Interviewer: What surface does this nanobody cover?

Designer: A patch of helices and loops on a class I SAM-dependent methyltransferase from Pseudomonadota, mixing charged side chains with ring-shaped and aliphatic ones. Every structure and binding effect we discuss is computed, not measured.

Interviewer: Here is the target: MERIGLRGTPETLLITLYAKAKESELPDSLLRDHLSRRAVEQIDYDFARLRIGRAEQVGIALRAKLFDDWVRDFLARHPACVVLQLGCGLDSRIFRIDPSSTVQWFEVDFPEVIALRERLYPARGNCHLLASALTTPDWWRVIPTGRPVLMLSEGALPYVEADKVPWLLRAW

And the starting nanobody, numbered sequentially rather than by an antibody scheme: QVQLQESGGGLVQAGGSLRLSCAASGSSIEDSILTWYRQAPGKQREWVATMFSEGFIIYASSVEGRFTLSRDNAKNTVYLQMNSLKPEDTAVYYCNLQKDGGRYWGQGTQVTVSS

Predicted complex (target, then binder):
Amino acid sequence: MERIGLRGTPETLLITLYAKAKESELPDSLLRDHLSRRAVEQIDYDFARLRIGRAEQVGIALRAKLFDDWVRDFLARHPACVVLQLGCGLDSRIFRIDPSSTVQWFEVDFPEVIALRERLYPARGNCHLLASALTTPDWWRVIPTGRPVLMLSEGALPYVEADKVPWLLRAW
Amino acid sequence: QVQLQESGGGLVQAGGSLRLSCAASGSSIEDSILTWYRQAPGKQREWVATMFSEGFIIYASSVEGRFTLSRDNAKNTVYLQMNSLKPEDTAVYYCNLQKDGGRYWGQGTQVTVSS
């Protein structure tokens, strides 16, 4: 059986994916992220080697849930908005949120990560995958104007996401 | 008030089929995440299948290829078609609706698969 191979995928993306998947196996899961569980099964990687303890799994999931709740609050205040997930990694937040079609959602990351996302996750009509380096802003040209924008960068890529970028994602 | 009512459970021989229904009232299923869970005696509740509001569906690996999730928006009802049933599919099956951060559960329907 052929699995999805990894080329150039940072280990931190695998750690966070696995943590969310394992937390989602719990009967009282905070995330209930069944898509992350499926993704872990599809990737050709021995996740057991990551040795992520239960406390770390729950901690990573709690952070994701807190961001999910913040996003839900923003969508409630701005039903026809834009969400930009900068450095989206393998995060399945859009599927946990399940936003209405009036929300335009953008996932931005390096081509290798976007290609992996396309193999792991289904397409959605209001979800746009942009394969680009964050420092090469030509992708900004496709972002709708005249709407509230939430720019989100979770700590999966903290060194690229300087303090000023995250504050922009939470403003408004 | 959102309410969910499961039906269609029963006793069936291994290899047989059943179709479960989950009828919703008080909220539309069109803009909701719809999930089936099951719980066998002495075991923890297990995820079975999820339909997202746009209609995309994912299945647990243990049921993929055998179970099919569908919906009828006019009847506000979700269906779980279960084919090629095995004794390990024996459980109480629960429907769950998630909308706008709220989560709602049905009372469950028993499925028993004899060998």

In the binder's CDR2, F52 rests against the target's F95. How would F52Y change the interaction?

Designer: It is predicted to weaken it greatly. No reliable pose emerges, so the starting design remains the current lead. The added hydroxyl may be hard to accommodate in this setting.

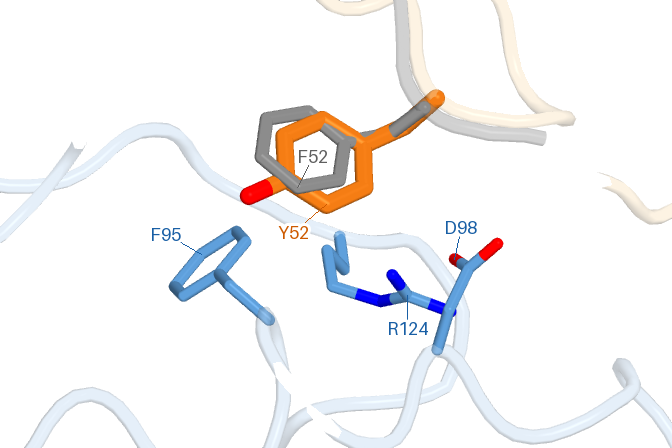
F52Y overlaid on the earlier pose near target F95, D98 and R124, with the old side chain gray, the new one orange and target residues blue. The close-ups each come from a single predicted structure, whose polar contacts are dashed; the discussion ignores those that don't recur across predictions.

Interviewer: I58, also in CDR2, packs against the target's H34 and L35. What does I58N do?

Designer: The modelled interaction is sharply diminished, with no convincing placement for the binder. Polar asparagine is probably a poor substitute for a hydrocarbon side chain beside leucine.

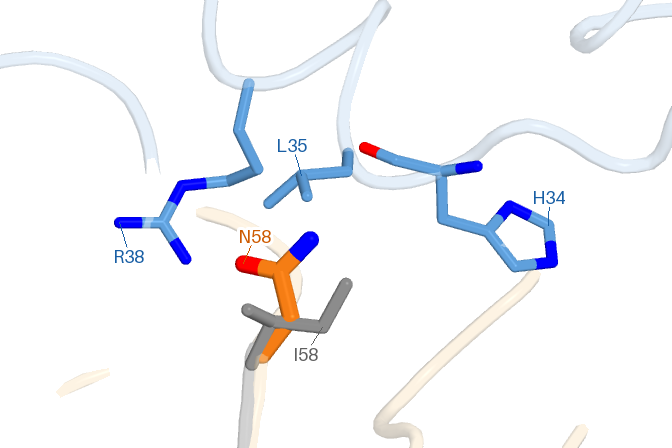
I58N overlaid on the earlier pose, with target H34, L35 and R38.

Interviewer: The CDR2 residue F56 lies on the target's P122. How does F56S affect the bound state?

Designer: It is predicted to be heavily destabilised, and the pose becomes uncertain. Serine likely offers too little nonpolar surface to cover the proline ring.

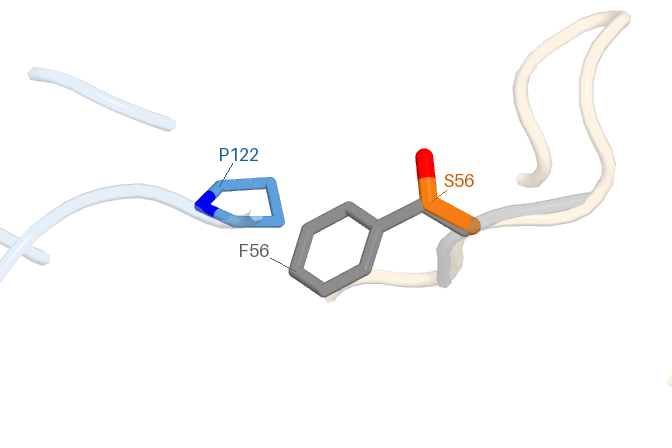
F56S overlaid on the earlier pose, with target P122.

Interviewer: Back at the binder's contact with target F95, what about F52M?

Designer: That should weaken binding considerably, and no dependable pose is found. Methionine is hydrophobic but flexible, so a flat, rigid ring may matter here.

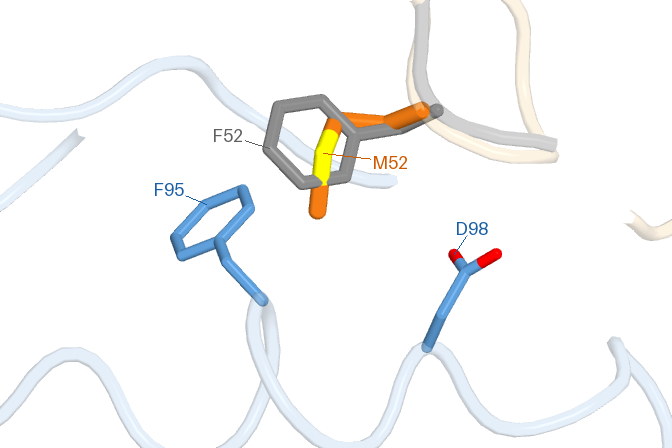
F52M overlaid on the earlier pose, with target F95 and D98.

Interviewer: And F56V, replacing the ring that lies on target P122?

Designer: The predicted interaction is enhanced, and this variant becomes the current lead. V56 still touches P122. The binder's F52 gains contact with D98, its S61 hydrogen-bonds to E41, and its I58 shifts from H34 to P122. Valine may keep the nonpolar contact while letting its neighbours settle differently.

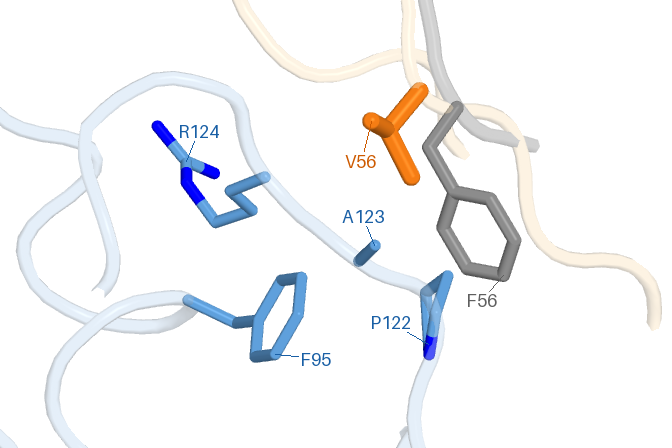
F56V with target F95, P122, A123 and R124.

Interviewer: So the binder's I58 now touches L35 and P122. What is the impact of I58L?

Designer: The computed bound state is strongly destabilised, without a trustworthy pose. Leucine is just as large and greasy but branches farther from the backbone, which suggests that shape counts here.

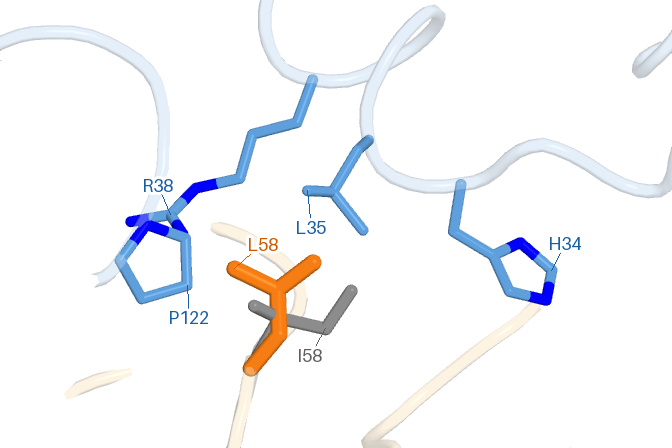
I58L with target H34, L35, R38 and P122.

Interviewer: In CDR3, R103 presses against the target's R32, positive beside positive. How would R103D change things?

Designer: It is predicted to strengthen binding greatly, so the current lead now carries F56V+R103D. D103 forms a salt bridge with R32, and the binder's I58 moves back from P122 to H34. Turning repulsion into attraction is the likely reason for the gain.

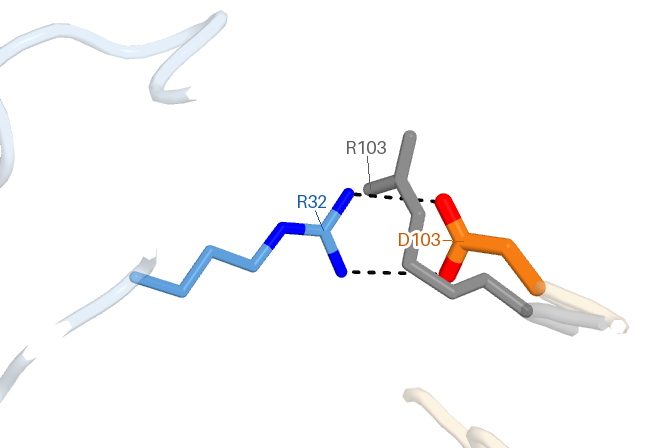
R103D with target R32.

Interviewer: I33 in CDR1 packs against the target's D98. How does I33Q alter the interaction?

Designer: In the prediction it is essentially unaltered, and the current lead stays. Q33 hydrogen-bonds to D98, but the binder's E54 loses its hydrogen bond to the G125 backbone and sits near the like-charged D98. Those effects may cancel.

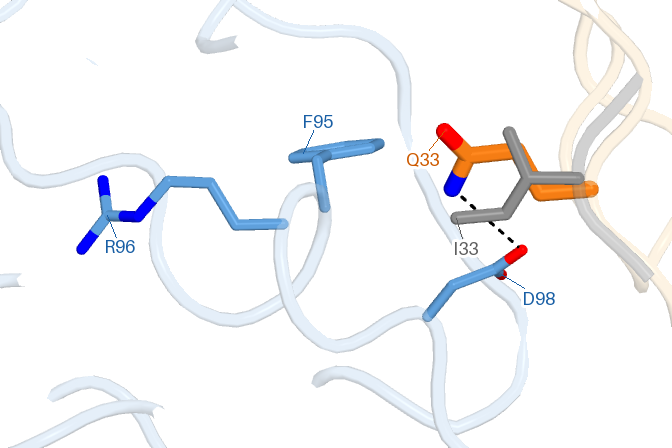
I33Q with target F95, R96 and D98.

Interviewer: Nearby, the binder's T35 only grazes target H34. What does T35I do to the bound state?

Designer: It is expected to be badly destabilised. I35 makes no consistent contact with the target, and the contacts don't explain so large a drop.

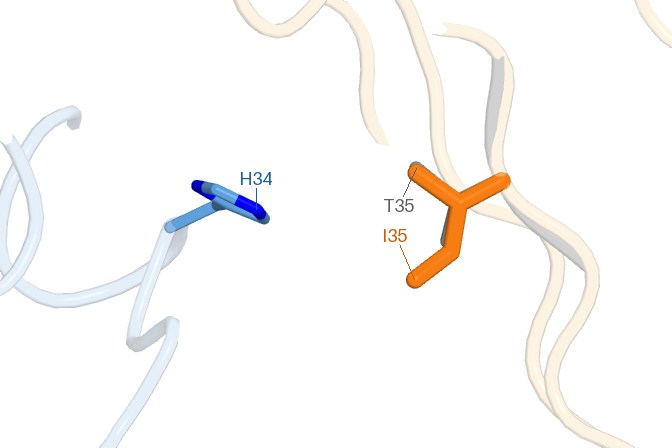
T35I with target H34.

Interviewer: What would I33F do, where the binder's isoleucine meets target D98?

Designer: It would weaken predicted binding substantially. F33 still touches D98, but the binder's I58 loses H34. Since isoleucine and glutamine both fit, the bulky ring may be nudging the interface out of place.

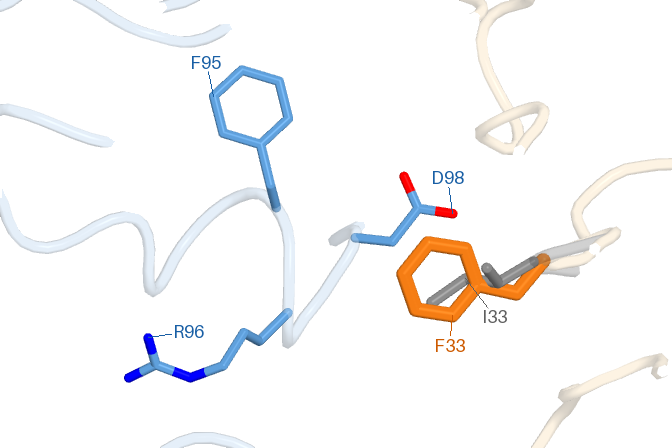
I33F with target F95, R96 and D98.

Interviewer: In the current lead, I58 lies against the target's H34 and L35. What does I58N do in this background?

Designer: The computed interaction is again severely diminished, with no settled pose. Taken with the leucine variant, this suggests the site needs both the nonpolar character and the shape of isoleucine.

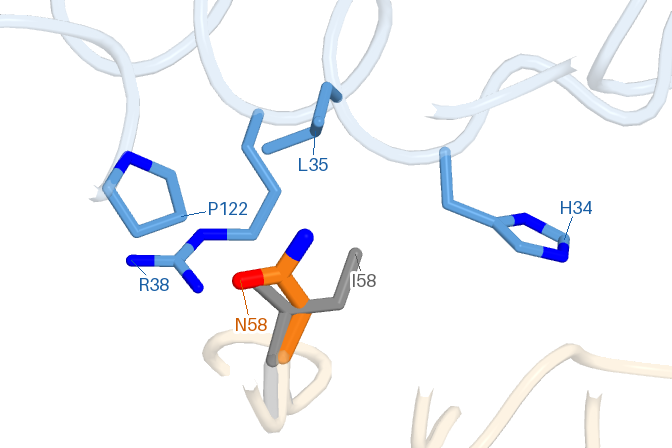
I58N overlaid on the earlier pose, with target H34, L35, R38 and P122.

Interviewer: The binder's F52 now touches both F95 and D98. How would you characterise F52Y here?

Designer: The modelled bound state is about the same, so the current lead keeps phenylalanine. Y52 retains both contacts. This mutation was very costly in the starting design, so perhaps the improved interface can absorb a hydroxyl that the original could not.

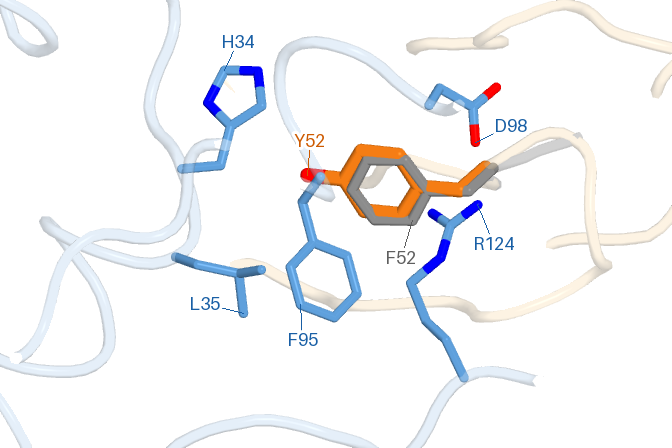
F52Y with target H34, L35, F95, D98 and R124.

Interviewer: The binder's D103 has its salt bridge to target R32. How would D103Q change the interaction?

Designer: It is predicted to weaken it. Q103 hydrogen-bonds to R32 and rests against it, while the binder's I58 loses H34. A neutral amide probably cannot match the pull of an opposite charge.

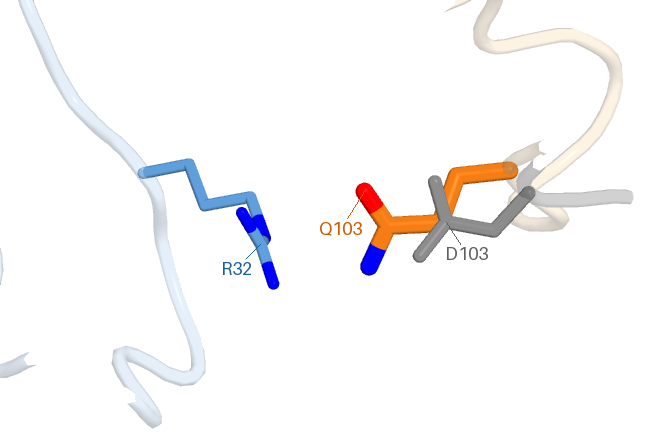
D103Q with target R32.

Interviewer: And D103P, at that same salt bridge?

Designer: The modelled interaction is greatly diminished. P103 has no lasting contact with the target, and the binder's I58 again loses H34. Proline offers R32 neither a charge nor a side-chain hydrogen bond, and it may also distort CDR3.

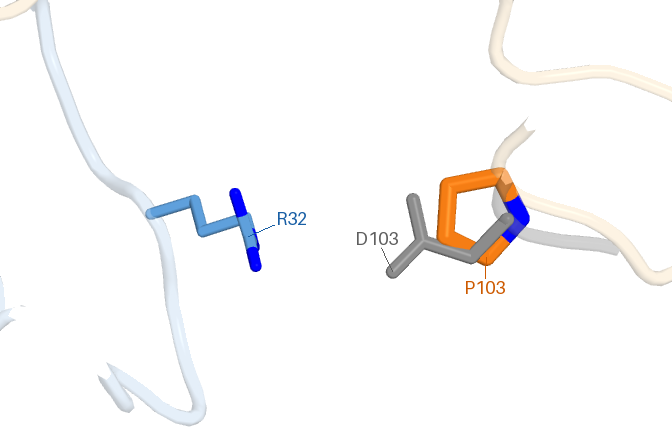
D103P with target R32.

Interviewer: What is the impact of F52I, replacing the ring that touches target F95 and D98?

Designer: The bound state is predicted to be strongly destabilised, and no credible pose remains. As with methionine, hydrophobicity alone seems insufficient. Only aromatic residues have held this position.

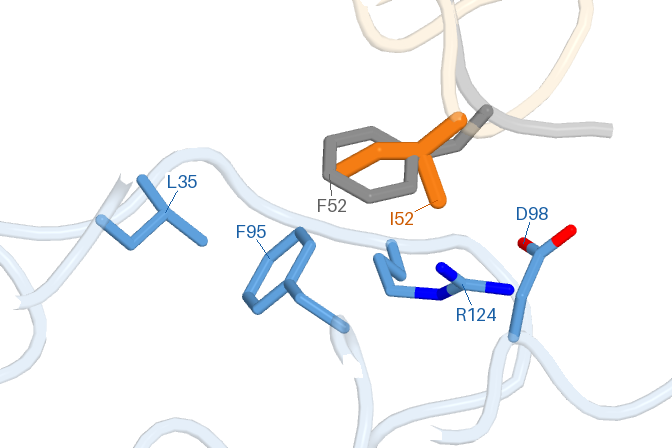
F52I overlaid on the earlier pose, with target L35, F95, D98 and R124.

Interviewer: Which design comes out best overall?

Designer: F56V+R103D, which has a confidently modelled interface and is predicted to bind far better than the start.

Its sequence is: QVQLQESGGGLVQAGGSLRLSCAASGSSIEDSILTWYRQAPGKQREWVATMFSEGVIIYASSVEGRFTLSRDNAKNTVYLQMNSLKPEDTAVYYCNLQKDGGDYWGQGTQVTVSS

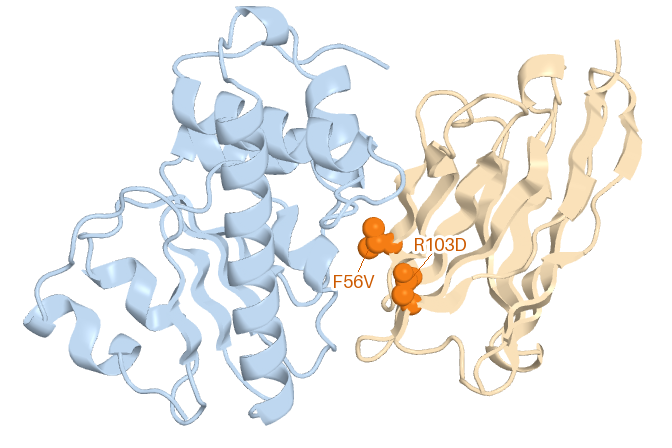
The whole final complex, with the target pale blue, the binder pale orange and the side chains that differ from the start as orange spheres.

Interviewer: So what does this target want from a binder?

Designer: The predictions favor a negative charge at binder position 103, facing the target's R32. In CDR2 they favor an aromatic ring at 52 against F95 and D98, with phenylalanine the safer choice, a compact nonpolar valine at 56 on P122, and isoleucine at 58 against H34 and L35. In CDR1, position 33 accepts isoleucine or glutamine beside D98.

Other modelled contacts support these, though no variant probes them. The binder's S53 hydrogen-bonds to D98, and its E54 pairs with R124. In the framework, Y37 and W47 lie on H34, Q44 and R45 meet P27, S61 hydrogen-bonds to E41, and E64 pairs with R38.

On the binder, the predictions argue against giving up the acid at 103, especially for arginine or proline. They also disfavor methionine or isoleucine at 52, serine at 56, asparagine or even leucine at 58, phenylalanine at 33 and isoleucine at 35.